Designing a minibinder against a Gemella terminase

The target was a terminase from Gemella, possibly a single domain of it: MKKFLLEKINQPDNILEIEKVNRYMQFVELIAKLKQDIKKQGVTIVVENGSQSYIKTHPAIAEISKLNTSMLAIERTWNFKVDYIEDINDDDLI

The starting binder had 65 residues: SLSRAEIFDEAVEVIEQIIEAKERGDKEAVRRLAKAGKAFLDKNGGSDTDFARVLRLPIEEMAQN

The predicted pose of the binder on its target:
Amino acid sequence: MKKFLLEKINQPDNILEIEKVNRYMQFVELIAKLKQDIKKQGVTIVVENGSQSYIKTHPAIAEISKLNTSMLAIERTWNFKVDYIEDINDDDLI
Amino acid sequence: SLSRAEIFDEAVEVIEQIIEAKERGDKEAVRRLAKAGKAFLDKNGGSDTDFARVLRLPIEEMAQN
Repeated sequence: MKKFLLEKINQPDNILEIEKVNRYMQFVELIAKLKQDIKKQGVTIVVENGSQSYIKTHPAIAEISKLNTSMLAIERTWNFKVDYIEDINDDDLI
Repeated sequence: SLSRAEIFDEAVEVIEQIIEAKERGDKEAVRRLAKAGKAFLDKNGGSDTDFARVLRLPIEEMAQN
């Protein structure tokens, strides 16, 4: 599966591209899990400190932002042909 | 046609739904959701399917035991 994808993306260095695909997959799965945590717990959480508690922003929000930045950086290294074909076809005809 | 961002967001939504189905033990829902998500990616990846094929991989992995 991953070797087939590397043959389709216009990159000659297959070892680096395999590592980027693996990292991208892990980031997608992690974003989905972090979004689920926020849905279950809310955008703020209660943190206990002995007999006291306080409210803070859910830590997953900052992690999602970092993952989005990292994933955009990976996407920019990929030269997929999809962008070329989308510019020519459906947006102009519909 | 859908942008890369729209395709990405839908793939993440499918994975979120698969996580929920796994938590409730609904294996048939996991299989159905993975099939539907891959079909969406195949339909909306355009004539160059490489980006959509990359996004199929986390759906497949999340649907496996």

Binder helix 1 lay against the target's I31, A32 and M71, beside a polar edge of K35, Q36, K39 and K40. Binder helix 3 covered the target's Y24, M25, V28, W78 and F80, near the acidic E29 and E75. All structures and binding outcomes here were computed, and none came from an assay.

Each candidate was made from the best design so far, the template, and compared with it. Replacements always name binder residues, and their contacts are target residues.

The first candidate carried R4->Q, F8->P and E60->A. R4 had formed a salt bridge with D83, F8 had rested against I31 and M71, and E60 had no lasting partner. The predicted call was that binding went sharply down. No reliable pose emerged. Proline may have disrupted helix 1, and glutamine could not preserve the charge pair.

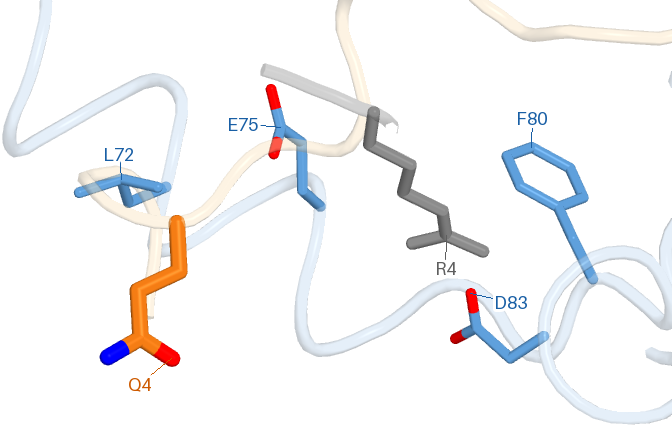
R4->Q overlaid on the template's pose near the target's L72, E75, F80 and D83, with the old side chain gray, the new orange and target residues blue. These views use one predicted model apiece and draw its polar contacts as dashes; the text counts only contacts that most of the models share.

Next came T49->Y and E60->I, both in helix 3. T49 had only grazed V82, and E60 had no steady contact. The computed outcome, against the template, was a large loss. The binder could not be placed with confidence, which such sparse contacts did not explain.

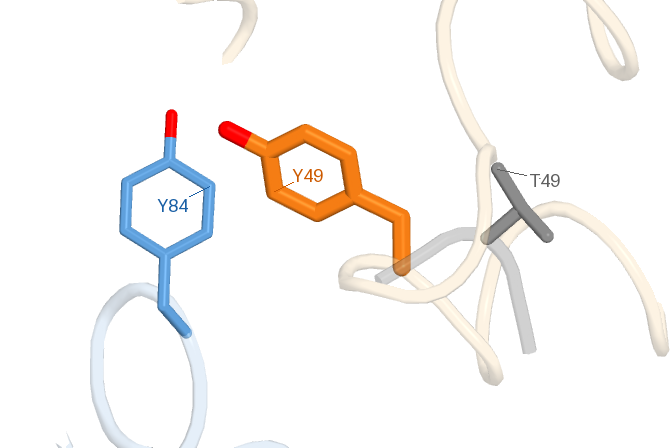
T49->Y with the target's Y84.

F51->L was paired with R56->K. In helix 3, F51 had leaned on E75 and F80, while R56 had no regular partner. What the pair produced was tighter predicted binding, and this became the template. L51 kept F80 but left E75, and K56 stayed free. The binder's R4 gained L72, and its V54 gained F80. The smaller leucine may have let the helices settle closer, although neither replacement was tested alone.

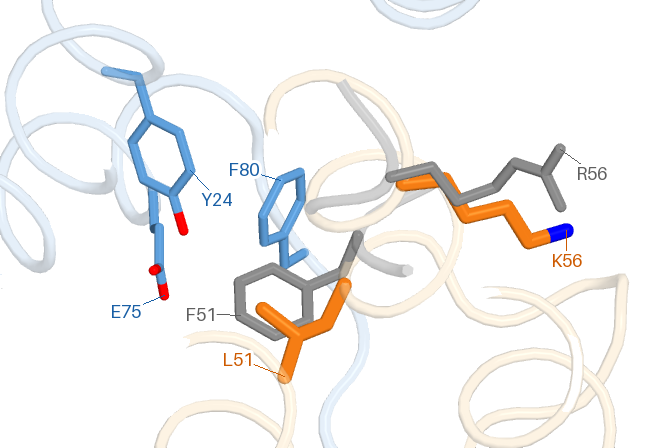
F51->L and R56->K with the target's Y24, E75 and F80.

Another candidate combined S1->P, E16->D and L51->V. S1 had brushed D83 and D87, and L51 had touched F80. E16, in helix 1, had lain against A32, K35 and Q36, with a backbone hydrogen bond to Q36 and a salt bridge to K39. Following these replacements, the binder was predicted to bind far more weakly. It had no dependable pose. Aspartate and valine are each a carbon shorter than the residues they replaced and less suited to helices, so either may have loosened the fit.

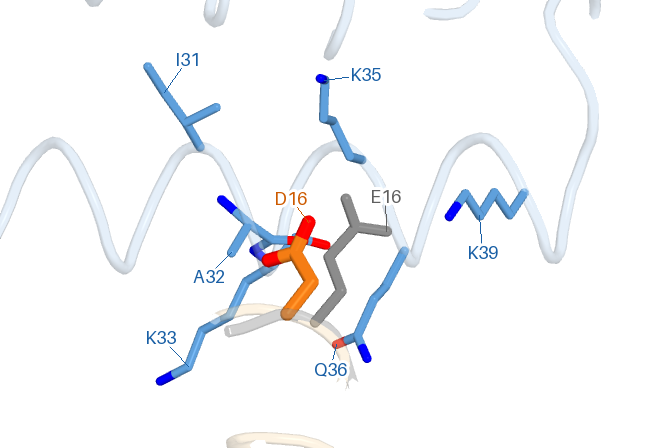
E16->D overlaid on the template's pose, with the target's A32, K35, Q36 and K39.

E20->R and E23->I came with L51->F. The glutamates of helix 1 had lightly touched Q36 and K40, respectively, and L51 had met F80. Applied to the template, the set strongly disfavored predicted binding. No convincing complex formed. F51 had been workable in the starting design, so suspicion fell partly on the loss of two acids, and the arrival of an arginine, beside the target's lysines.

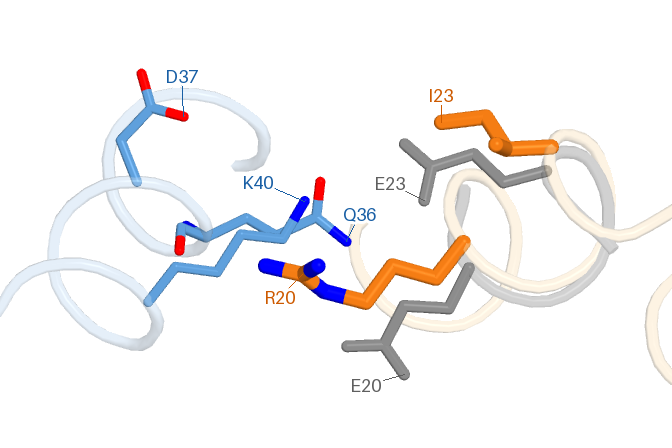
E20->R and E23->I overlaid on the template's pose, with the target's Q36, D37 and K40.

V54->T and L55->D altered the middle of helix 3. V54 had nestled against L5, Y24 and F80, while L55 had skimmed Y24 and V28. With both included, the binder was expected to underperform the template badly. Its placement was uncertain. Burying a hydroxyl and a charge against this hydrophobic patch was probably costly.

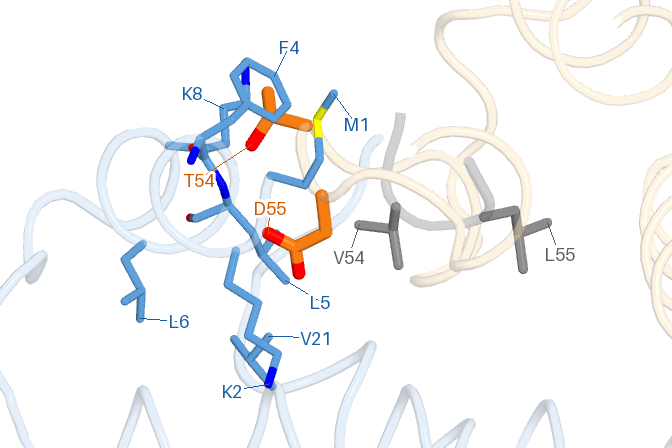
V54->T and L55->D overlaid on the template's pose, with the target's F4, L5, K8 and V21.

I15->V, E16->D and L57->A shortened three side chains. I15 had touched A32, E16 had spanned A32, K35, Q36 and K39, and L57 had covered M1 and M25. The call was a steep drop in predicted binding. No pose could be trusted. This second loss involving D16 suggested that glutamate's reach mattered, though alanine also removed hydrophobic surface at 57.

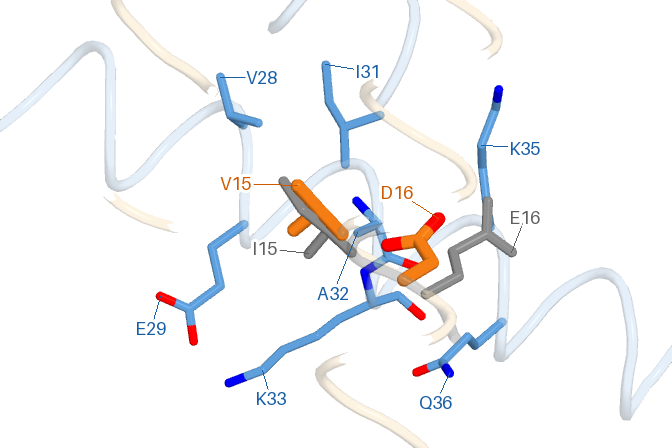
I15->V and E16->D overlaid on the template's pose, with the target's V28, A32, K35 and Q36.

D50->Q, R53->F and P58->K all fell in helix 3. D50 had touched F80 and formed a salt bridge with K8, R53 had lain against F4, and P58 had met M25 and V28. The modelled outcome was a large gain, and the candidate became the template.

The pose shifted. Q50 lay against W78 and F80 and hydrogen-bonded to the F80 backbone. F53 gathered L5, F80 and V82, while K58 kept M25 and formed a salt bridge with E29. The binder's L51 gained Y24 and its V54 traded F80 for V21, although its F8 and V12 lost I31 and its D48 approached the like-charged E75. An aromatic ring among hydrophobic groups, a new charge pair and a helix freed of proline could all have helped, but their shares were not separated.

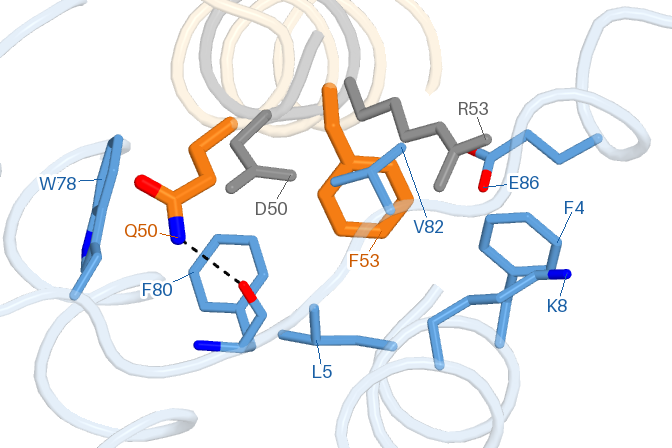
D50->Q and R53->F, with the old binder overlaid on the new pose, near the target's L5, W78, F80 and V82.

I15->T was tried with E60->A. I15 had rested on A32, and E60 now touched M1. What these replacements produced was much weaker predicted binding. No credible pose remained. Threonine may have been too polar opposite A32, or alanine too short to reach M1.

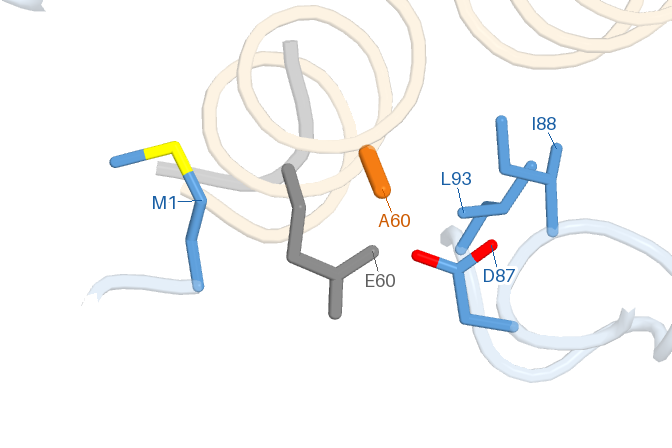
E60->A with the target's M1, D87, I88 and L93.

I15->V returned alongside E20->D and E23->D. The original residues had touched A32 and, faintly, Q36 and K40, respectively. Following the replacements, the binder was predicted to bind about as strongly as before, and the template stayed. V15 held A32, D20 hydrogen-bonded to Q36, D23 had no stable partner, and the binder's K58 gained V28. Keeping position 15 hydrophobic and the other two acidic apparently sufficed, which made valine a less likely cause of the earlier loss.

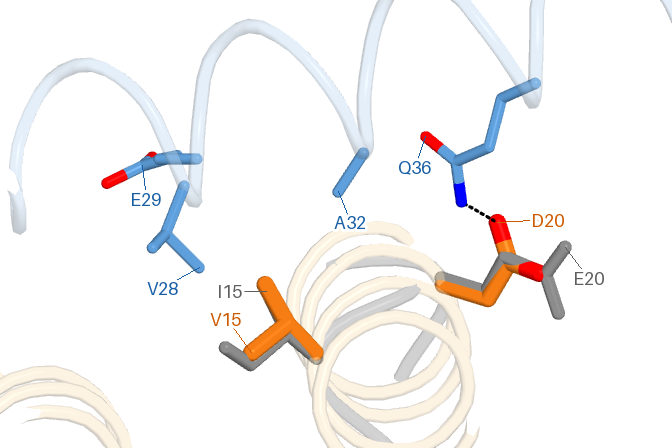
I15->V and E20->D with the target's V28, E29, A32 and Q36.

The next candidate held I19->M, D48->Y and E60->L. I19 had lain across A32, K33 and Q36, D48 had sat in a loop near E75, and E60 had touched M1. Applied to the template, the set was roughly neutral for predicted binding and was not kept. M19 retained A32 and K33, Y48 had no lasting contact, and L60 found L93. Elsewhere the binder gained contacts with Y24, I31 and I88, but its I15 lost A32 and its F53 lost F80. These changes may have cancelled out.

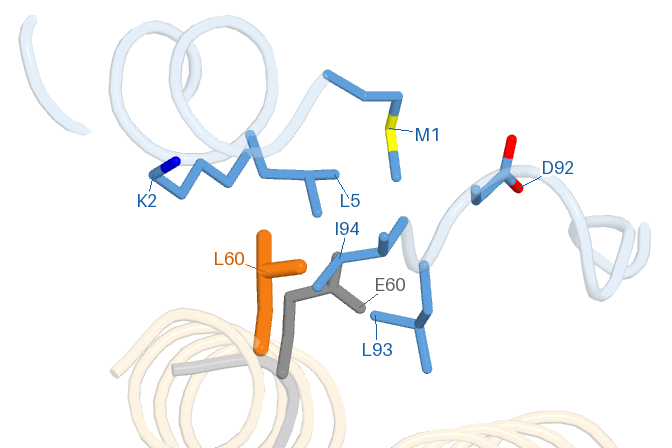
E60->L with the target's M1, L5, L93 and I94.

D9->R, E23->Q and E61->D followed. D9 had grazed K35, E23 had grazed K40, and E61 had touched M1 near the like-charged E29. With these included, the binder was expected to fall far short of the template. It found no secure pose. Helix 1 had again lost acids facing lysines, a plausible but unisolated cause.

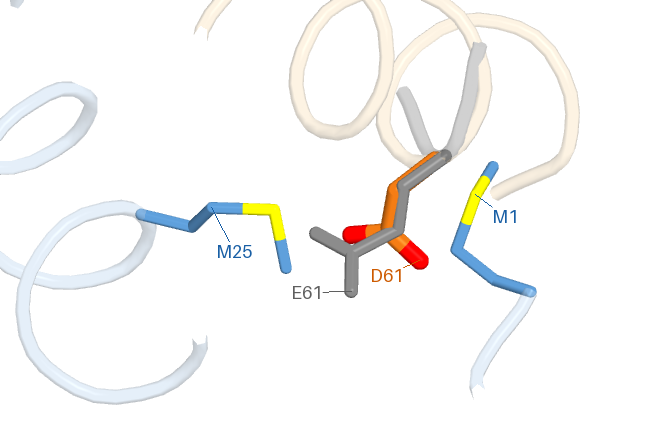
E61->D overlaid on the template's pose, with the target's M1 and M25.

T49->P was combined with E61->R. T49 had brushed V82, and E61 had lain by M1 and E29. The call for predicted binding was essentially flat, so the template remained. P49 still brushed V82, perhaps tolerated because it sat at the start of helix 3. R61 and the binder's L57 reached M25, but L57 lost L5 and F53 lost both L5 and F80. That may have offset any relief of repulsion with E29.

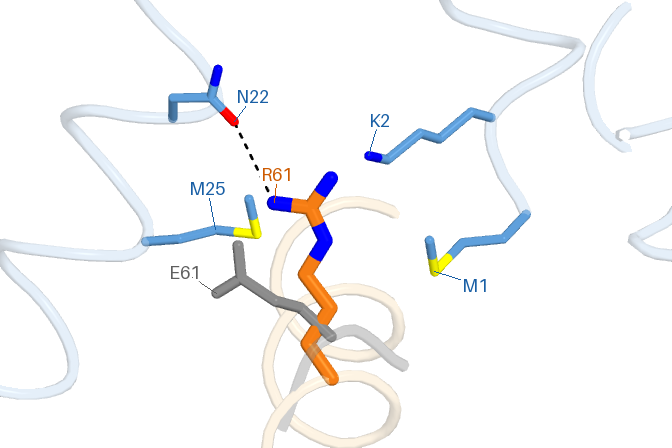
E61->R with the target's M1, K2, N22 and M25.

F8->L came with Q50->R. F8 had touched M71, and Q50 had met W78 and F80, hydrogen-bonding to the latter's backbone. The computed outcome was about a wash, and neither was kept. Both new residues preserved those contacts, and the binder's V12 regained I31. Leucine seemed to supply enough hydrophobic surface, while arginine, like glutamine, offered a long chain ending in a hydrogen-bond donor.

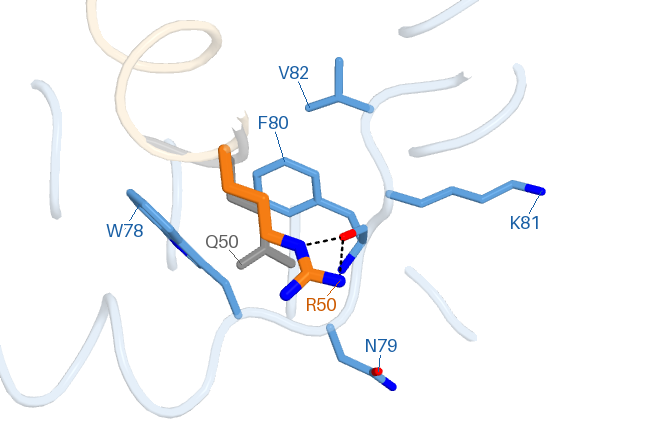
Q50->R with the target's W78, N79, F80 and V82.

L57->I, E60->Q and M62->P changed the end of helix 3, where the old residues had touched L5, M1 and E29, respectively. What they produced was far weaker predicted binding. No well-defined complex resulted. Proline may have broken the helix's closing turn, though the other two could have contributed.

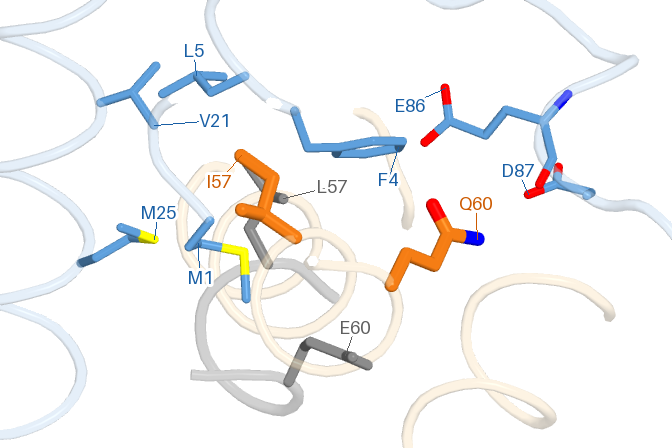
L57->I and E60->Q overlaid on the template's pose, with the target's M1, F4, L5 and M25.

E20->Q was paired with L57->V. E20 had skimmed Q36, and L57 had rested on L5. Following these replacements, the binder was predicted to bind about as well as before, and the template stood. Q20 still skimmed Q36, while V57 moved to M1, F4 and M25. Position 20 apparently did not need its charge, and 57 accepted a smaller branched side chain.

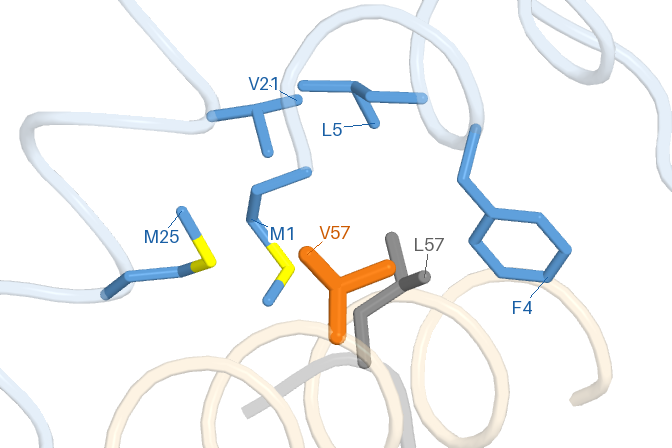
L57->V with the target's M1, F4, L5 and M25.

The best design carried D50->Q, F51->L, R53->F, R56->K and P58->K. It had a confidently modelled interface and far better predicted binding than the start. Its sequence was: SLSRAEIFDEAVEVIEQIIEAKERGDKEAVRRLAKAGKAFLDKNGGSDTQLAFVLKLKIEEMAQN

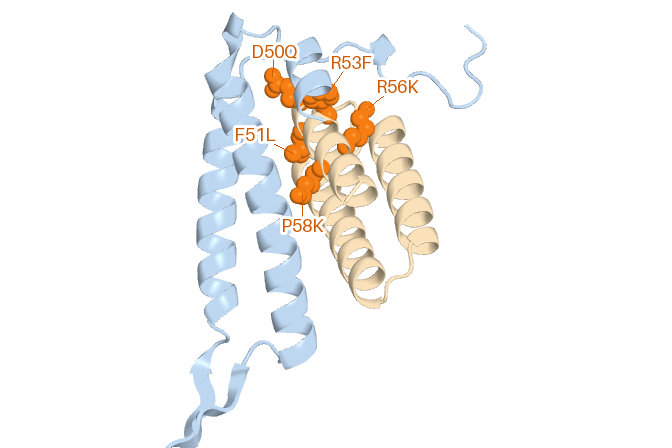
The final complex, with the target pale blue, the binder pale orange and side chains differing from the start as orange spheres.

On helix 3, the predictions favored hydrophobic residues at binder positions 51, 53, 54, 55 and 57, covering the target's L5, V21, Y24, V28, W78, F80 and V82. They favored a long hydrogen-bond donor at 50 for the target's F80 backbone, and lysine at 58 opposite its E29.

On helix 1, they favored hydrophobic residues at 8, 12, 15 and 19 against the target's M71 and A32, arginine at 4 near its E75, and acids facing its lysines, especially glutamate at 16. They weighed against proline within the helices, polar residues at 15, 54 and 55, and stripping several acids from helix 1. Because replacements always came in groups, these preferences remain inferences.